The target was the amidotransferase component of anthranilate synthase (para-aminobenzoate synthase): MIFVLDNYDSFTYNLVQRFGEIDNSLEIHVARNDQISLDEIAKLQPERILISPGPCTPAEAGISKKVIEQFGKTIPLLGVCLGHQCIAELFGAKVVRANRLMHGKVSSITHDEKRLFKGITNPMIATRYHSLIVPEETLPDEMELTAWTDEFGEREVMGIRHRKYPIDAVQFHPESFLTEEGTKLLENFLSL

The starting design was a 64-residue minibinder: MKEMIVNLDIVVKKKGKKKTFNILFEVELSNGTTILMFSKLSEGQLDKAFSRMDKLIKRSLKEL

Predicted complex (target, then binder):
């Protein structure tokens, strides 16, 4: 089963539907970032953990960073949008306001063709919904850049991975109908 | 008061003589956890799907 820490995400059912399209018997256990304890999550014995999108900043994401810190060393973990930002900030990167607000626009995303991105068209097309970014120059050595866009003459971080732990993150929304091959990315996550 | 809320949404789609069933099954627990399962099924897969839902309901009832 998959545990999803819900950061009050408006699109949680899109994730559920995408996972169900991959495996129609998959149980997805969801709890909000302020309504479950670390011990309760441990008792579920999740095979995979997802830190959901959500509003606001990593500081307002409840137990998201604690979940990443406690479970991400051993349980494959994916952070999406706000979850990506929580991972980046936990490991020492900065999260800052973007100069451009992205509201449901699609972007061309270049990636490394490894792990989450294995067998995915390069570049891939993905939907973005964010006002915050992780500046590439603030990424610590233990984090690897795995995906980016440069559509506006500036390179923007779109994915990162921990070099040691099974922690992967994307700034874009693989669960969106407009993200081509987003279901394949989620299938790759289930295979880690 | 403790409660368990079970939601079942079924969308039946027919193309020619074939029927497909999009099923969203949801169990809301009083501890703030929700268990979700989405299935896109042919008619011949329904009995196994309802068996999985029954097992999930019974397991969840033990945790009240």
């Amino acid at each position: 089963m998959i545990f999803v820490l819900d950061n009050y995400d408006s699109f949680t059912y899109n994730l559920v539907q995408r996972f169900g399209e991959i495996d129609n018997s998959l149980e997805i256990h969801v709890a909000r970032n302020d309504q479950i304890s670390l011990d309760e999550i441990a008792k579920l014995q999740p095979e995979r953990i997802l830190i959901s999108p959500g509003p606001c900043t990593p500081a307002e994401a409840g137990i998201s960073k604690k979940v990443i810190e406690q479970f991400g060393k051993t349980i494959p973990l994916l952070g999406v949008c706000l979850g990506h930002q929580c991972i980046a900030e936990l490991f020492g990167a900065k999260v800052v306001r973007a100069n451009r607000l992205m509201h449901g626009k699609v972007s061309s995303i270049t990636h490394d063709e490894k792990r989450l991105f294995k067998g995915i068209t390069n570049p891939m097309i993905a939907t973005r919904y964010h006002s915050l970014i992780v500046p590439e120059e603030t990424l610590p050595d233990e984090m690897e850049l795995t995906a980016w866009t440069d559509e506006f003459g500036e390179r923007e971080v779109m994915g990162i991975r921990h070099r040691k732990y099974p922690i992967d993150a994307v700034q874009f929304h693989p669960e969106s109908f407009l993200t081509e091959e987003g279901t394949k990315l989620l299938e790759n996550f289930l295979s880690l | 008061m403790k409660e368990m809320i079970v939601n079942l949404d079924i969308v039946v789609k027919k193309k020619g003589k074939k029927k497909t069933f999009n099923i969203l099954f949801e169990v809301e627990l009083s501890n703030g956890t929700t268990i979700l399962m989405f299935s896109k099924l042919s008619e011949g897969q329904l009995d196994k799907a309802f068996s999985r839902m029954d097992k999930l309901i019974k397991r969840s009832l033990k945790e009240l």

The site on the target comprised an exposed strand from Glu27 to Ala31, the loops around it, and a helical surface bearing Tyr13, Val16 and Gly20. The binder's third strand paired with the target strand through backbone hydrogen bonds. All structures and binding effects described here were computed, and none was measured. Each mutant was built on the best design so far, called the template, and compared with it.

The first mutant was Leu24Arg, on the binder's second strand, where leucine rested against target Tyr13. With this mutation, predicted association deteriorated sharply. No reliable complex emerged, perhaps because a charged side chain was poorly suited to packing against the aromatic ring.

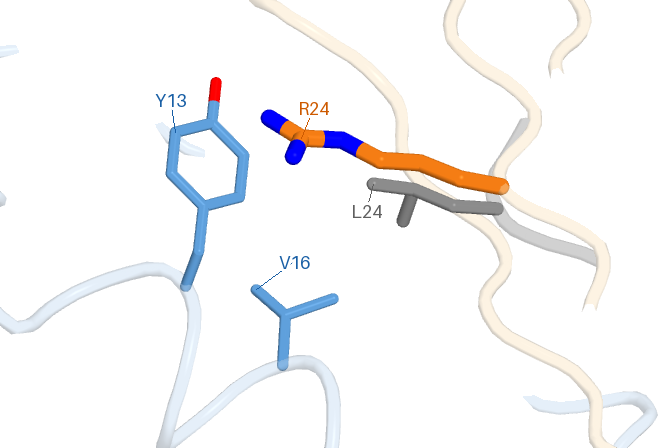
Leu24Arg near target Tyr13 and Val16, with the old side chain gray, the new one orange and target residues blue. Throughout, dashed lines are the polar contacts of just the one model drawn; the text goes by what most predictions agree on, which may be fewer bonds.

Leu36Phe changed a third-strand residue that touched target Tyr13, Val16 and Val30 and shared a backbone hydrogen bond with Ile28. Our model estimated that binding hardly changed, and the template stayed. Phenylalanine kept all these contacts, suggesting that the patch accepted a larger hydrophobic group without rewarding it.

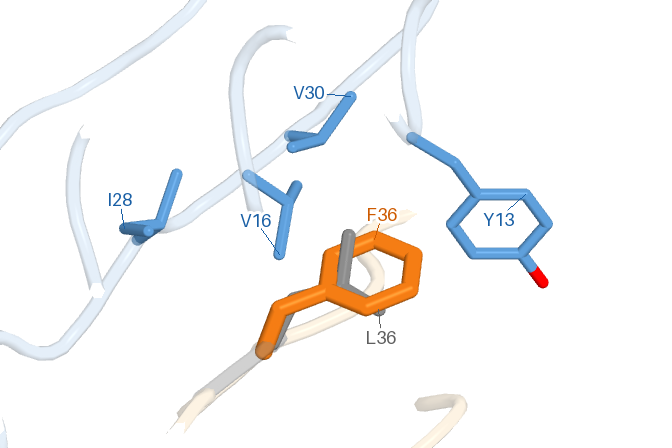
Leu36Phe with target Tyr13, Val16, Ile28 and Val30.

Thr33Val/Leu36Ile/Arg59Tyr altered the same leucine, a threonine that grazed target Val30, Ala31 and Ile36, and a helix arginine that formed a salt bridge with target Glu27. This variant was predicted to perform far worse than the template. Its placement was uncertain. Tyrosine could not supply the salt bridge, but any of the three mutations might have been responsible.

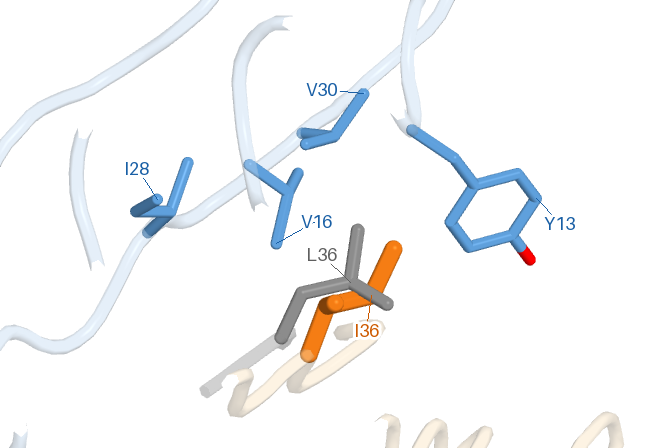
Leu36Ile, overlaid on the template's pose, with target Tyr13, Val16, Ile28 and Val30.

Leu36Ala shortened the side chain lying among target Tyr13, Val16 and Val30. Where this mutation was made, computed affinity slipped. Alanine retained Val16 and the backbone bond to Ile28 but no longer reached Tyr13 or Val30. Together with the phenylalanine result, this suggested a need for hydrophobic bulk in this pose.

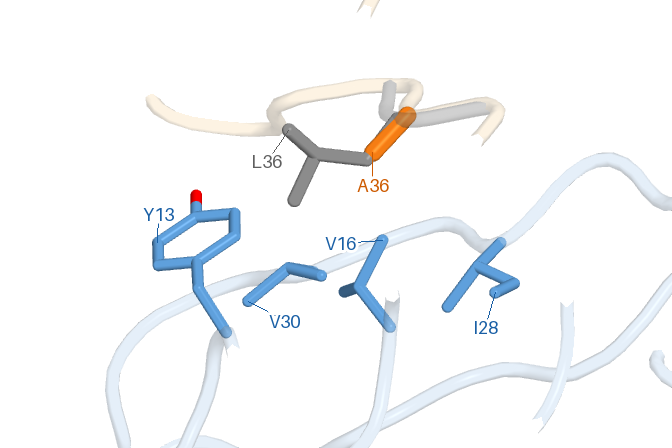
Leu36Ala with target Tyr13, Val16, Ile28 and Val30.

Met37Pro replaced a third-strand methionine that only brushed target Ser25 and Leu26. Modelled association improved, and the mutant became the template. Proline nestled against target Val16, Gly20 and Ile28, and the pose shifted. The backbone bond to target Val30 passed from binder Thr34 to Thr33, binder Asn31 gained a backbone bond to His29, and Thr34 met Glu27. Binder Ile35 left target His29, and Leu36 left Tyr13. Proline lacks an amide hydrogen and often disrupts strands, but here it apparently favored a new alignment, with its compact ring fitting the surface beside the glycine.

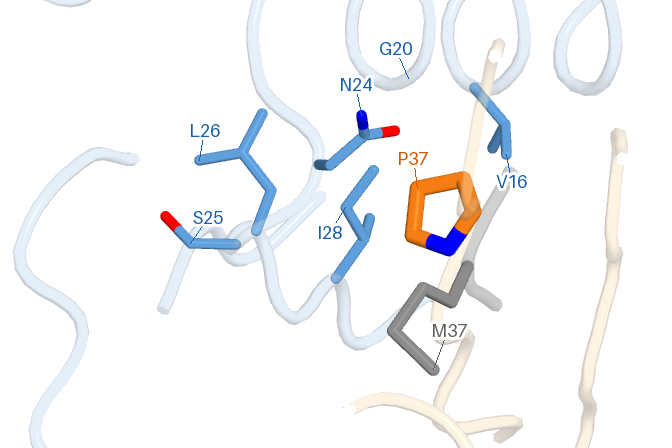
Met37Pro with target Val16, Gly20, Asn24, Ser25, Leu26 and Ile28.

Leu56Arg lay in the binder's helix, where leucine had no consistent contact with the target. Our model estimated that it greatly diminished binding. The complex could not be placed with confidence. Interface contacts did not explain this, although the leucine may have supported the binder's own core.

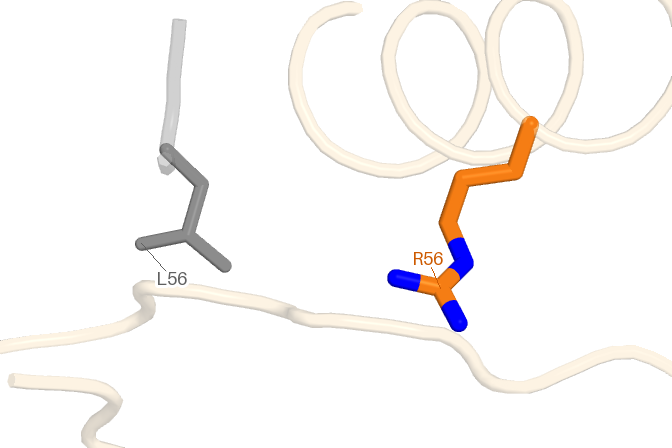
Leu56Arg, overlaid on the template's pose, with no target residue close enough to draw.

Arg52Asn changed a helix residue that lay against target Ser25 and hydrogen-bonded to the backbone of Asn24, Ser25 and Leu26. The variant fell far below the template in predicted binding. No dependable pose was found. Arginine can offer several hydrogen bonds to a loop's carbonyl oxygens, and asparagine was probably too short to substitute.

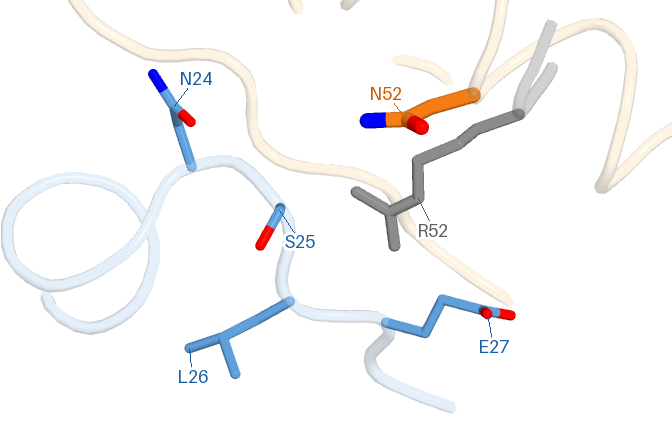
Arg52Asn with target Asn24, Ser25, Leu26 and Glu27.

Ser39Val affected a binder loop residue that touched target Gly20 and made a backbone hydrogen bond to Asn24. Expected affinity dropped steeply, and the binding mode was left unresolved. A branched, nonpolar side chain may have crowded this close approach or strained the loop.

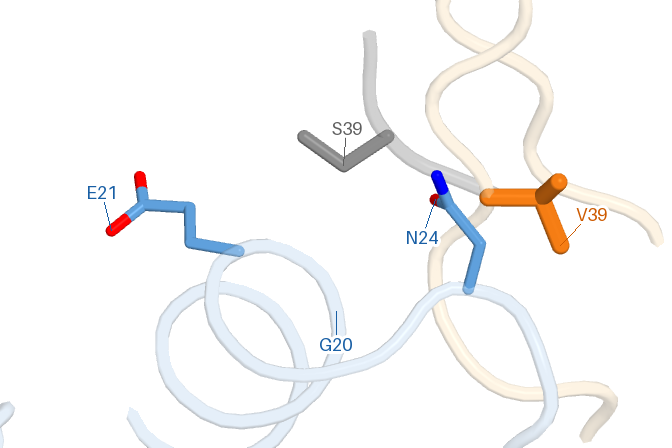
Ser39Val, overlaid on the template's pose, with target Gly20, Glu21 and Asn24.

Asn31Glu altered the binder loop residue whose backbone bonded to target His29. With glutamate there, association seemed much weaker in the model. No trustworthy arrangement emerged. One plausible cause was repulsion from nearby target Glu40.

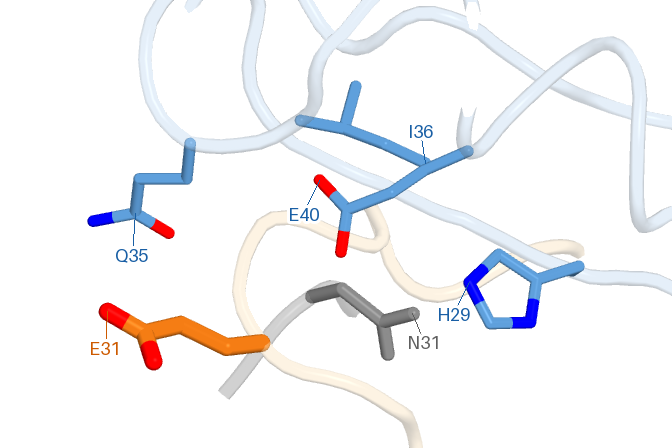
Asn31Glu, overlaid on the template's pose, with target His29, Gln35, Ile36 and Glu40.

Asn31Ser changed the same partner of target His29. Our model estimated that it boosted binding, and it was carried forward. Serine kept the backbone bond, while binder Ser39 lost its contact with target Gly20. No new contact accounted for the gain, though a small, neutral residue may have suited the turn.

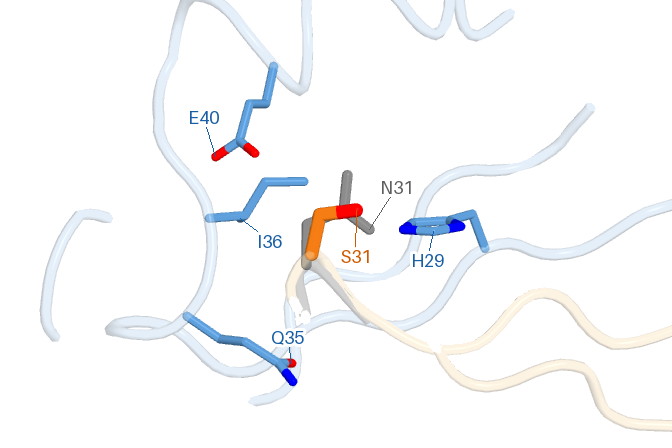
Asn31Ser with target His29, Gln35, Ile36 and Glu40.

Leu29Lys replaced a binder loop leucine that lightly touched target Gln35. Against the target, the variant was predicted to fare far worse than the template. It had no well-defined pose, and losing so marginal a contact did little to explain why.

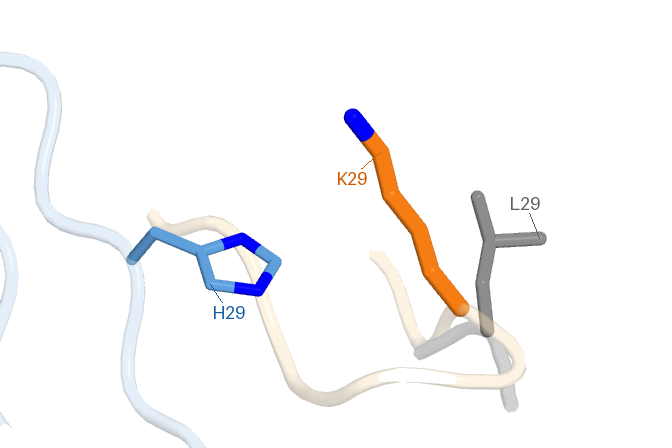
Leu29Lys with target His29.

Ser31Tyr/Pro37Asn/Phe38Leu changed the serine bonded to target His29, the proline against Val16, Gly20 and Ile28, and a phenylalanine that now just skimmed Asn24. With all three in place, computed affinity plunged. The model could not settle on a complex. Exchanging the proline ring for a polar amide was a plausible cause, but its effect could not be separated from the other two.

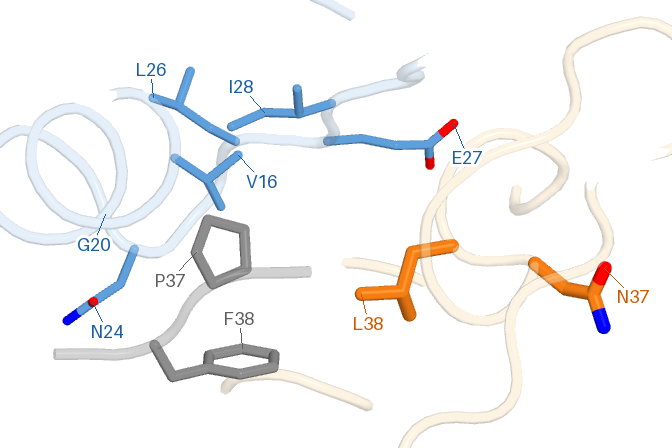
Pro37Asn and Phe38Leu, overlaid on the template's pose, with target Val16, Gly20, Asn24, Leu26, Glu27 and Ile28.

In Glu26Gln/Thr34Lys/Leu36Met, the original second-strand glutamate had no persistent target contact. The threonine touched target Glu27 and hydrogen-bonded to His29, and the leucine now also lay against Glu27. Predicted association deteriorated badly. Gln26 bonded to target Tyr13, Met36 stayed on Glu27, and binder Ile35 gained contact with Val30. However, Lys34 merely rested on His29, binder Leu24 lost Tyr13, and Arg52 lost its bond to target Leu26. These losses presumably outweighed the gains, though no single mutation could be blamed.

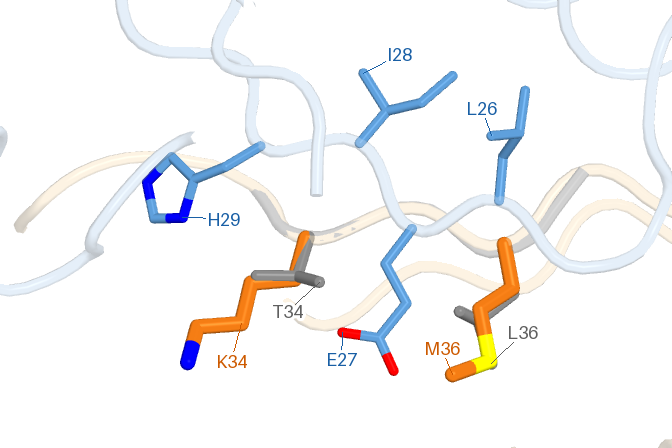
Thr34Lys and Leu36Met with target Leu26, Glu27, Ile28 and His29.

Phe25Leu/Leu29Lys/Ser31Asn changed a second-strand phenylalanine with no regular target contact, the leucine grazing target Gln35, and the serine bonded to His29. Our model estimated that the combination strengthened binding, and it became the template. Leu25 remained off the interface, and Lys29 still only grazed Gln35. Asn31 kept the backbone bond, touched target Ile36 and Glu40, and hydrogen-bonded to Glu40.

Those contacts may have helped, since an amide can donate to a carboxylate. Yet Lys29 alone had been very unfavorable, and serine had earlier outperformed asparagine. The effects evidently depended on context, and the credit belonged to the set.

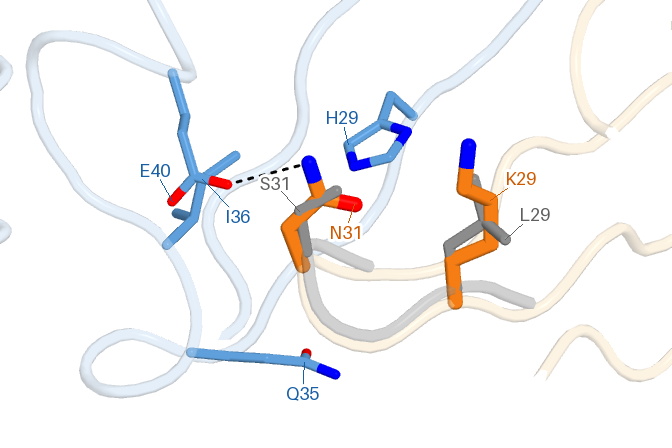
Ser31Asn and Leu29Lys with target His29, Gln35, Ile36 and Glu40.

Asn31Pro/Lys48Glu/Asp54Glu replaced the asparagine engaging target His29, Ile36 and Glu40, along with two helix residues that had no lasting target contact. This variant performed far below the template in the prediction. No credible pose remained. Proline could not donate a hydrogen bond to Glu40 and may have distorted the loop, although the helix mutations could also have contributed.

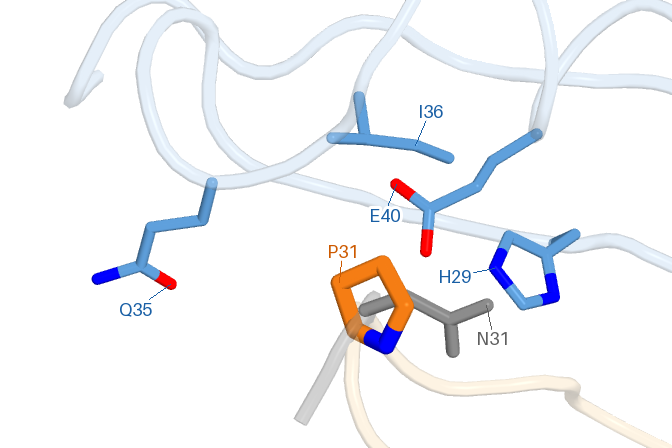
Asn31Pro, overlaid on the template's pose, with target His29, Gln35, Ile36 and Glu40.

Lys48Glu was then made alone, reversing a charge that lay off the interface. Expected affinity was roughly preserved, and the template was retained. Glutamate likewise made no steady contact, though binder Pro37 lost touch with target Val16. This tolerance pointed to Asn31Pro, Asp54Glu or the combination as the source of the preceding loss.

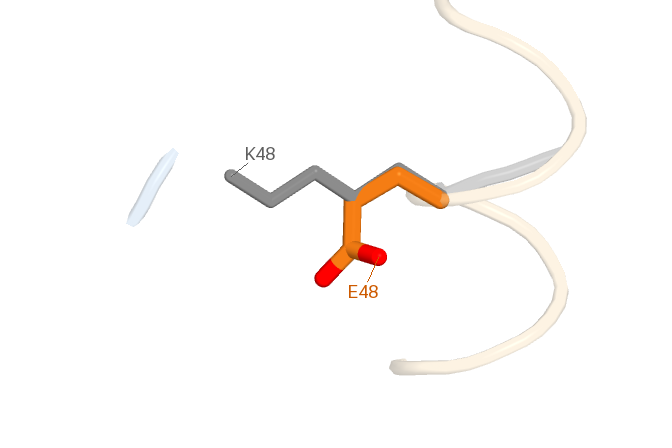
Lys48Glu, with no target residue close enough to draw.

The best design overall carried Phe25Leu/Leu29Lys/Met37Pro, with position 31 back at asparagine. It was predicted to bind far better than the starting design, through a confidently modelled interface.

Its sequence was: MKEMIVNLDIVVKKKGKKKTFNILLEVEKSNGTTILPFSKLSEGQLDKAFSRMDKLIKRSLKEL

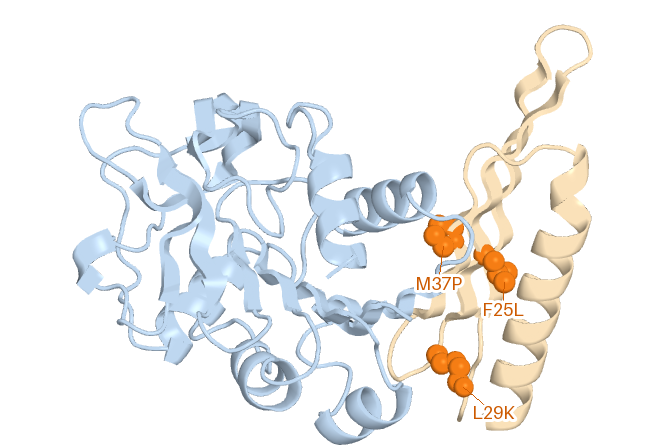
The final complex, with the target pale blue, the binder pale orange and side chains differing from the start as orange spheres.

For this target, the predictions favored a paired strand with hydrophobic side chains facing the helix. In the final pose, the backbones of binder Thr33 and Ile35 bonded to target Val30 and Ile28. Ile35 covered Tyr13 and Val16, while the compact ring of Pro37 met Val16, Gly20 and Ile28. Polar residues completed the interface: binder Glu26 bonded to target Tyr13, Thr34 to His29, and Arg59 formed a salt bridge with Glu27, although none of these three was tested alone.

The predictions also favored a long hydrogen-bond donor at binder position 52 for the target's Asn24 to Leu26 backbone, serine at 39, and a small, neutral polar residue at 31 near His29 and Glu40. They disfavored glutamate at 31, valine at 39, asparagine at 52, arginine in place of Leu24 or Leu56 and, in the starting pose, alanine at 36. Lysine at 29 was favored only together with Leu25 and Asn31.